Mutating a nanobody against a putative dCTP deaminase

The starting design was a nanobody (VHH) modelled against a putative bacterial deoxycytidine triphosphate deaminase, or possibly one domain of it.

Target: MILTGPQIGAEVEEGRIAISPFDASLLSPNSYDFQLSSDIGWYARHWWGGHTLDCRRPNPFVRATIPEEGMVLRPGRIYLASTAETIGSEHFVPIIRARSSTARTGLFVHCTADLIDLGSLGRLTLQFHAVQPVRVYPGQRIGQVTFWVPTGRRELYRGKYQGSTLPEPSQIWRDFRAEDPRGSSA

Starting design: QVQLVESGGGLVQPGGSLRLSCAASGSIFSDLDMGWYRQAPGEQRESVASMSSDGITAYADSVKGRFTISRDNAKNTVALQMNSLKPEDTAVYYCHALEISGRRFKIYWGQGTQVTVSS

Co-folded model of the target and the binder:
Amino acid sequence: MILTGPQIGAEVEEGRIAISPFDASLLSPNSYDFQLSSDIGWYARHWWGGHTLDCRRPNPFVRATIPEEGMVLRPGRIYLASTAETIGSEHFVPIIRARSSTARTGLFVHCTADLIDLGSLGRLTLQFHAVQPVRVYPGQRIGQVTFWVPTGRRELYRGKYQGSTLPEPSQIWRDFRAEDPRGSSA
Amino acid sequence: QVQLVESGGGLVQPGGSLRLSCAASGSIFSDLDMGWYRQAPGEQRESVASMSSDGITAYADSVKGRFTISRDNAKNTVALQMNSLKPEDTAVYYCHALEISGRRFKIYWGQGTQVTVSS
Repeated sequence: MILTGPQIGAEVEEGRIAISPFDASLLSPNSYDFQLSSDIGWYARHWWGGHTLDCRRPNPFVRATIPEEGMVLRPGRIYLASTAETIGSEHFVPIIRARSSTARTGLFVHCTADLIDLGSLGRLTLQFHAVQPVRVYPGQRIGQVTFWVPTGRRELYRGKYQGSTLPEPSQIWRDFRAEDPRGSSA
Repeated sequence: QVQLVESGGGLVQPGGSLRLSCAASGSIFSDLDMGWYRQAPGEQRESVASMSSDGITAYADSVKGRFTISRDNAKNTVALQMNSLKPEDTAVYYCHALEISGRRFKIYWGQGTQVTVSS
């Protein structure tokens, strides 16, 4: 069952949902509109061959700041950005959703990774894909989060992105090095 | 355990100003997300202003441009400067803190301070 906007606000007040900073005017009937931080990044070209990411290795990642005058996001690249707010709950499952107005510009704010596990807490990483060039700005109401009542025994998130405050590049390479968590291959 | 103590409430005429202050103890203040809520008689408590530990602010629409939240990490205080006060701002104002520790968070409330805007 999805929480209503008034219920999201009540759960923030009661400490069962974290949204920090919290602005009650960003509540919608079934969601909270989150804002874009200025932190953004994308994968760099490898010196040996361009853009191919290798899931067995950490891939070079460029970090940048979205300037006040905005930054144009271009097709053909995934941008990793973050919410301005710290968001999480041990009680209600957050799911990232697009705002209709943002989606109508052809900007995807999550590609296929919108489910946030219970117990995750941090600024949420956004995966931007733009169908056409789109300018974005820090503080823009760039997407929304919904909160859902789970059923059954809770298991809380303990994974690799816990407590993130900046967009985190993929750590998929750790899946190939389960017996060696730091991944010593070159 | 975080303890929060508000001060600076009182009676003021419409159009006047007040500055609320909240002193925090019992945790590393620079790691706290701080905020202000208010509750008018017979109404639900509502968020007024908030500030993350790294200085990102948010304001309710009803107070934008009139209220300013600020923090002083050296004094372990957060303040709410309230200008152009209206009768609708009459409420008990509560200091609020969010403490994040690893994968958990806790919230703390102050006792509240009365603000009355009346001629």

Residues were numbered sequentially along each chain, without an antibody numbering scheme. The binder sat mainly over target residues Glu13 to Ser25. Its framework residues Tyr37, Arg45 and Trp109 gathered around Glu13, its CDR1 reached Ser20, and its CDR2 covered Pro21 to Asp23 and extended to Arg123. CDR3 lay across Glu14, Gly15, Ile17, Ala18 and Leu121.

All structures and outcomes here came from computation, and no affinity was measured. Each candidate was built on and compared with the template, the best design up to that point.

Candidate 1. Asp54Asn altered the CDR2 residue that formed a salt bridge with target Arg123, and Ile100Val shortened the CDR3 residue resting on target Leu121. Introducing the pair decreased predicted affinity, and the template stayed. No reliable pose emerged. Either the lost charge or the smaller hydrophobic surface could have been responsible.

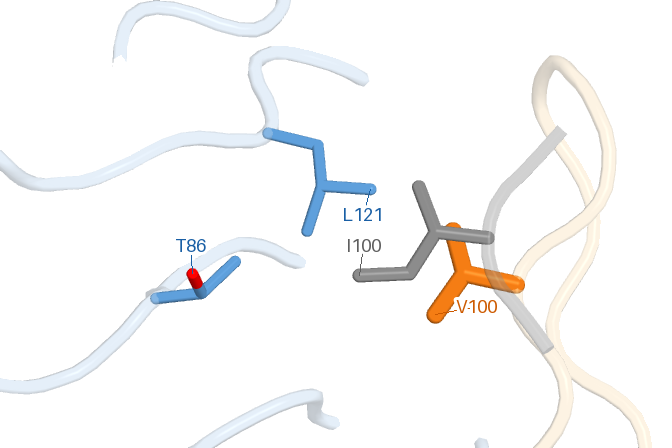
Ile100Val near target Thr86 and Leu121, with the old side chain gray, the new one orange and target residues blue. Dashes in these pictures mark polar contacts in a single prediction; the discussion ignores those that don't recur across predictions.

Candidate 2. Leu98Ile and Ile107Phe both fell in CDR3, where Leu98 had grazed target Ser20 and Ile107 had packed against Glu14 and Gly15. Following these mutations, the binder was predicted to bind more weakly, so neither was kept. Its placement was uncertain. A ring may have been too bulky beside Gly15, or the β-branched isoleucine may have fitted poorly at 98.

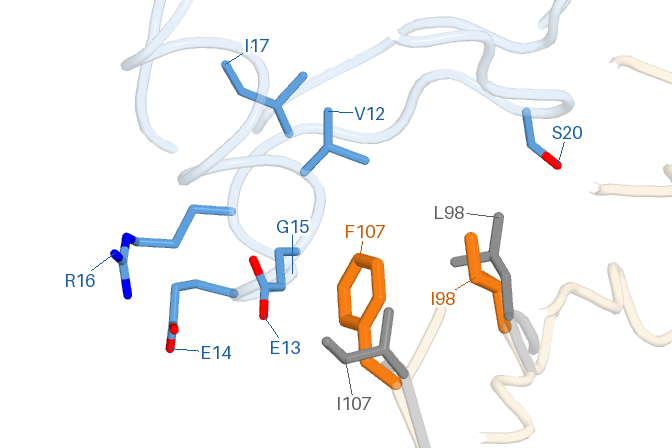
Ile107Phe and Leu98Ile, laid onto the earlier design's pose, near target Val12 to Ile17 and Ser20.

Candidate 3. Leu98Phe alone enlarged the residue at the edge of target Ser20. The direction of predicted binding was downward, and the mutation was dropped. There was no dependable pose to inspect. Since leucine had hardly met the target, it may have mattered more for supporting CDR3.

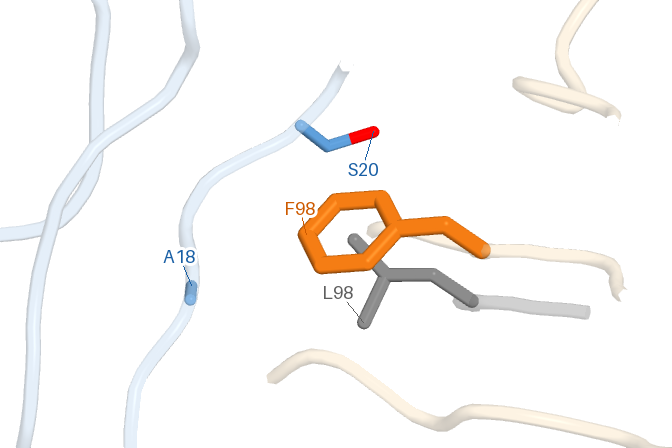
Leu98Phe near target Ala18 and Ser20.

Candidate 4. Asp33Gln replaced the CDR1 residue that hydrogen-bonded to and packed against target Ser20. Of the two designs, the better predicted binder was the template, which remained. The variant could not be placed with confidence. Glutamine, longer and neutral, may have been unable to meet the serine as aspartate had.

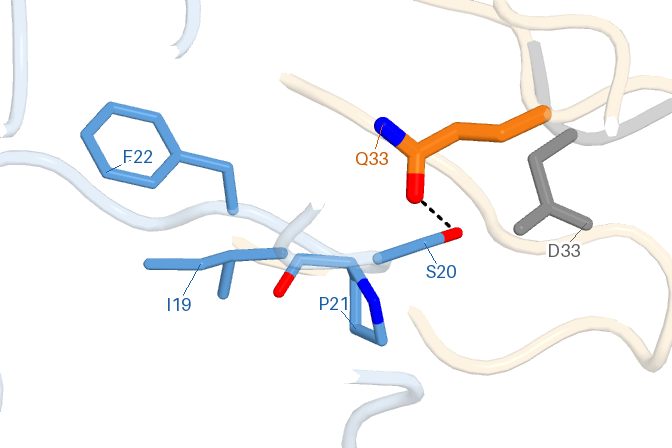
Asp33Gln beside target Ile19 to Phe22.

Candidate 5. Ser52Thr in CDR2 came with Arg103Asn and Ile107Val in CDR3. Ser52 had brushed target Pro21, Arg103 had lain against Gln162 and the like-charged Arg158, and Ile107 had covered Glu14 and Gly15. With this set, predicted binding stayed about where it was, and the template was retained. Thr52 packed on Pro21, Asn103 only on Gln162, and Val107 only on Gly15. The binder's Asp33 and Ser50 lost their packing on Ser20 and Pro21, respectively. Relief of charge repulsion may have been offset by these losses.

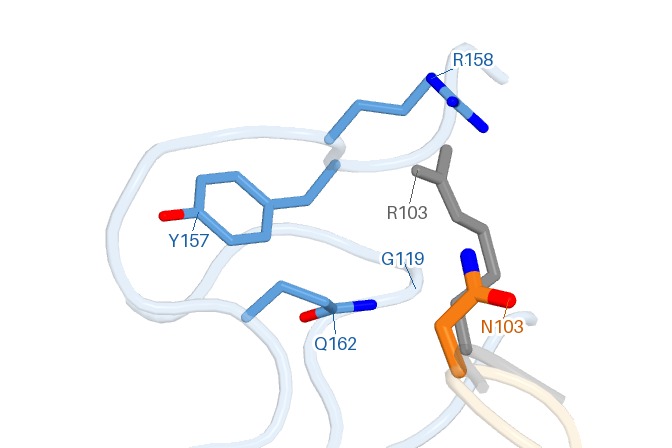
Arg103Asn among target Gly119, Tyr157, Arg158 and Gln162.

Candidate 6. Tyr59Ile, at a CDR2 position skimming target Asp23 and Ser25, was combined with Arg103His and Ile107Val, at the positions beside Arg158 and Gly15. Their effect was to strengthen predicted binding, and this became the template. Ile59 just reached Asp23, His103 packed on Gln162, and Val107 kept Gly15. Several binder-to-target contacts disappeared: Ser50 packing on Pro21, the Asp61 hydrogen bond to Ser25, and the Lys64 salt bridge with Asp23. A mostly neutral histidine plausibly eased repulsion from Arg158. However, candidate 5 had also removed that charge without a net gain, so no single mutation could be credited.

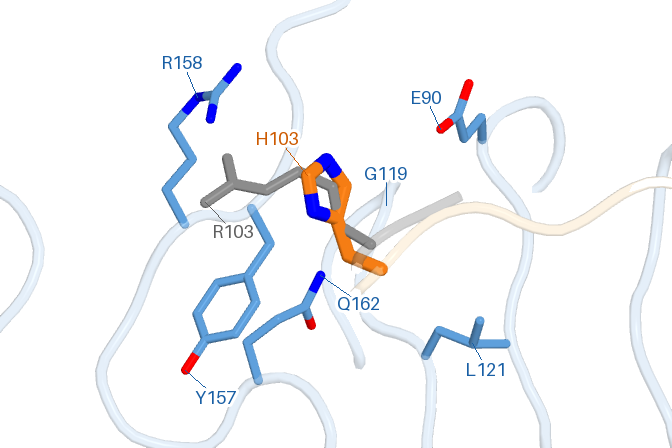
Arg103His with target Glu90, Leu121, Arg158 and Gln162.

Candidate 7. Asp33Tyr replaced the partner of target Ser20, Thr57Glu changed a CDR2 residue on the fringe of Pro21, and Arg104Lys changed a CDR3 residue in faint contact with Glu90 and Leu121. Introducing them greatly decreased predicted affinity, and all were discarded. No trustworthy pose was found. Tyrosine may have crowded Ser20, though its effect was not separated from the others.

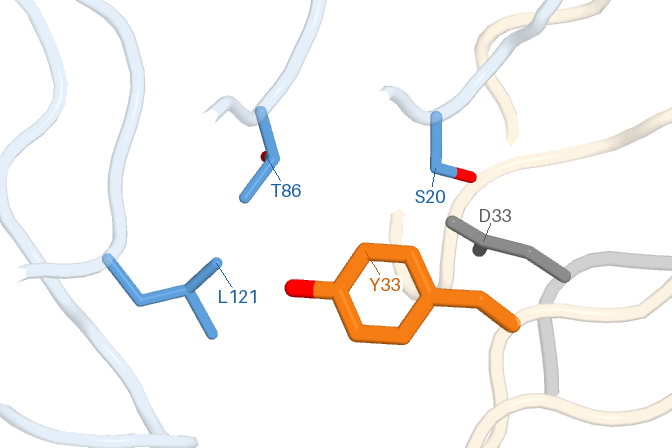
Asp33Tyr near target Ser20, Thr86 and Leu121.

Candidate 8. Asp33Arg alone reversed the charge of the residue hydrogen-bonded to target Ser20. Following this mutation, the binder was expected to bind much more weakly, and the template stood. The complex had no convincing pose. Together with the glutamine result, this suggested that the site preferred a short side chain, a negative charge, or both.

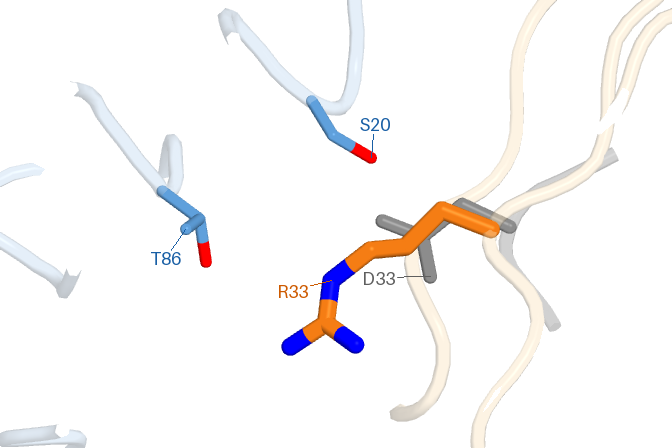
Asp33Arg near target Ser20 and Thr86.

Candidate 9. Ser52Phe, Ile59Val and Leu98Lys changed residues in marginal contact with target Pro21, Asp23 and Ser20, respectively. Predicted binding moved sharply downward, and none was carried forward. The pose was unresolved. A ring at 52 or a charge at the hydrophobic position 98 could each have disturbed the fit.

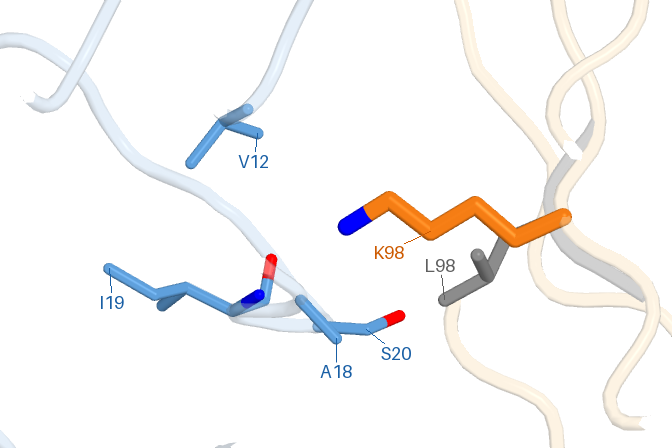
Leu98Lys, laid onto the earlier design's pose, near target Val12, Ala18, Ile19 and Ser20.

Candidate 10. Ser50Asn changed the CDR2 residue that hydrogen-bonded to the backbone of target Phe22. Between template and variant, the better predicted binder was the variant, which became the new template. Asn50 kept the hydrogen bond and restored the Pro21 packing lost in candidate 6. The somewhat larger amide probably filled space beside the proline while still satisfying the backbone.

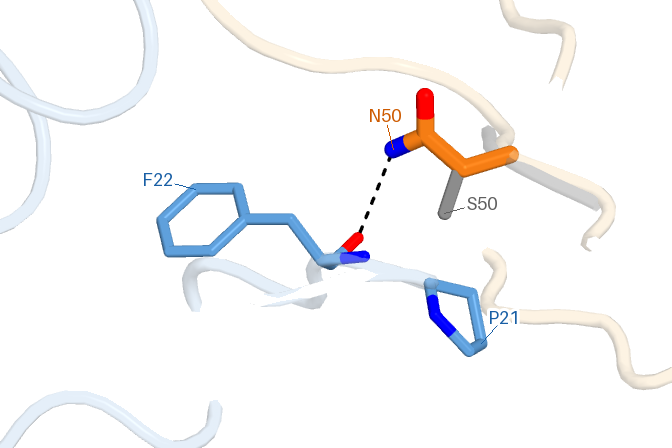
Ser50Asn beside target Pro21 and Phe22.

Candidate 11. Asp33Asn gave the partner of target Ser20 a neutral side chain of nearly the same shape. Here predicted binding got worse, and aspartate stayed. Asn33 still hydrogen-bonded to and packed against Ser20, so the contacts did not explain the decline. The charge itself may have mattered, since a carboxylate generally accepts hydrogen bonds more strongly than an amide.

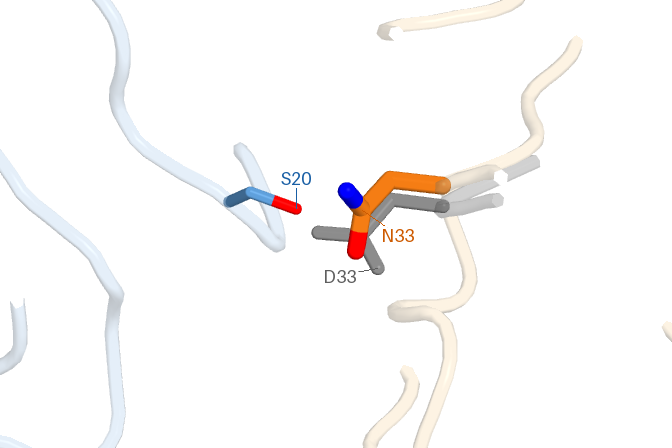
Asp33Asn facing target Ser20.

Candidate 12. Thr57Arg and Ile59Phe enlarged residues that scarcely reached target Pro21 and Asp23, while Val107Thr added a hydroxyl where valine packed on Gly15. Their effect was to weaken predicted binding severely, leaving the template unchanged. No credible pose resulted. Polarity against Gly15 was one possible cause, and added bulk in CDR2 another.

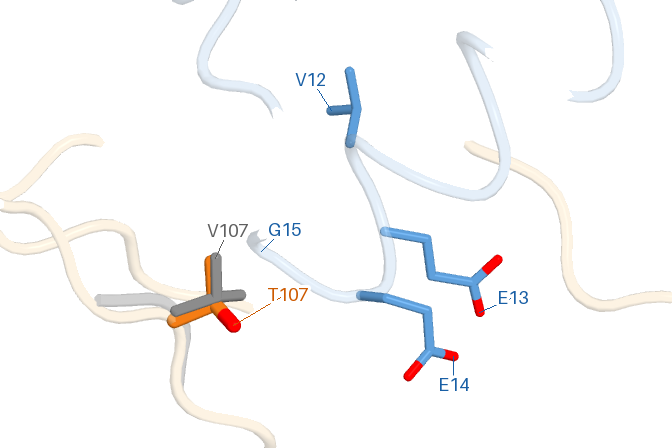
Val107Thr beside target Val12 to Gly15.

Candidate 13. Asp54Glu lengthened the salt-bridge partner of target Arg123, and Ile59Val trimmed the residue near Asp23. Phe105Tyr modified the CDR3 ring then nestled among target Gly15, Arg16, Ile17, Ala18 and Leu121. Introducing the three markedly decreased predicted affinity, and they were set aside. Without a reliable pose, a strained salt bridge could not be distinguished from a poorly fitting ring.

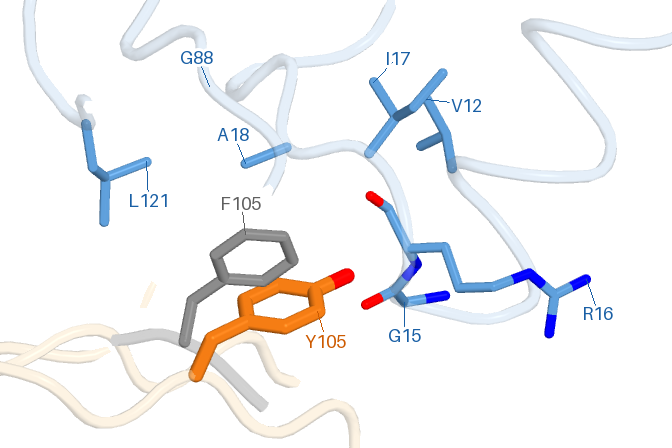
Phe105Tyr, laid onto the earlier design's pose, near target Gly15 to Ala18, Gly88 and Leu121.

Candidate 14. Phe105Tyr was tried alone in that same target pocket. Following the mutation, the binder was predicted to bind far more weakly, and phenylalanine was retained. The pose was again uncertain. The hydroxyl probably lacked room or a hydrogen-bond partner in this largely nonpolar site. This mutation could have accounted for candidate 13 by itself.

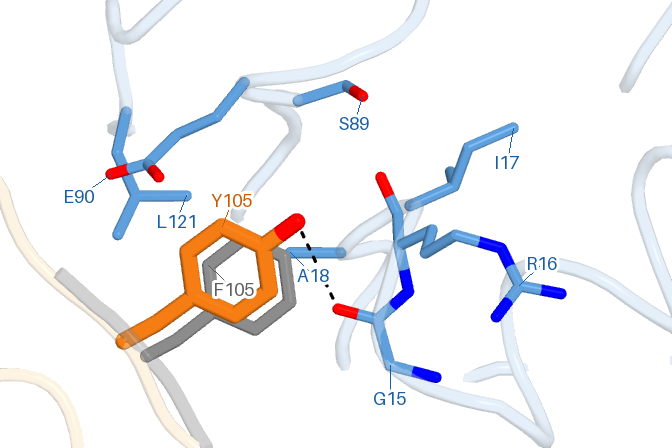
Phe105Tyr among target Gly15 to Ala18, Ser89, Glu90 and Leu121.

Candidate 15. Ser53Lys and Ile56Leu both fell in CDR2, where Ser53 had made no consistent target contact and Ile56 had packed on target Pro21. Predicted binding moved upward, and both were kept. Lys53 also made no lasting contact, while Leu56 held Pro21 and reached Ala84. Leucine branches farther from the backbone, which may have let it span both, although a contribution from the lysine was not excluded.

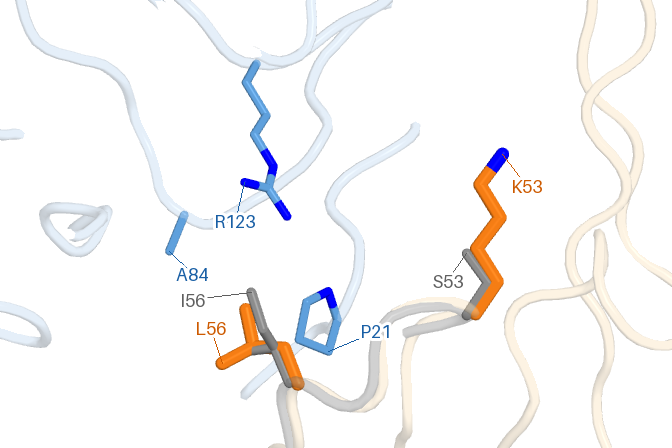
Ile56Leu and Ser53Lys near target Pro21, Ala84 and Arg123.

Candidate 15 was the best design overall, with a confidently modelled interface and far better predicted binding than the start. It carried Ser50Asn, Ser53Lys, Ile56Leu, Tyr59Ile, Arg103His and Ile107Val.

Final design: QVQLVESGGGLVQPGGSLRLSCAASGSIFSDLDMGWYRQAPGEQRESVANMSKDGLTAIADSVKGRFTISRDNAKNTVALQMNSLKPEDTAVYYCHALEISGHRFKVYWGQGTQVTVSS

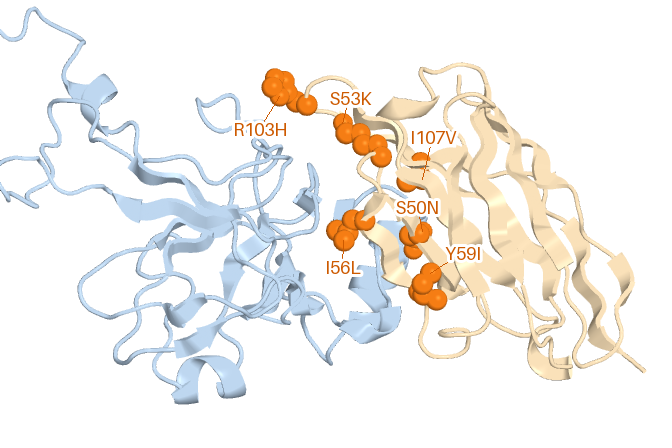
The final complex, with the target pale blue, the binder pale orange and side chains differing from the start as orange spheres.

Against this target, the predictions favored a binder with Phe105 in the pocket formed by Gly15 to Ala18 and Leu121, the short acidic Asp33 at Ser20, and the amide of Asn50 against Pro21 and the Phe22 backbone. Combined mutations gave less direct support for aliphatic side chains at 56, 100 and 107, aspartate at 54 opposite target Arg123, and histidine at 103 beside target Gln162. The framework contacts of Tyr37, Arg45 and Trp109 with target Glu13 persisted but were never varied.

The predictions disfavored a hydroxyl on the ring at 105 and every replacement tried for Asp33. They also argued against replacing Leu98, most directly with phenylalanine, even though that leucine hardly touched the target.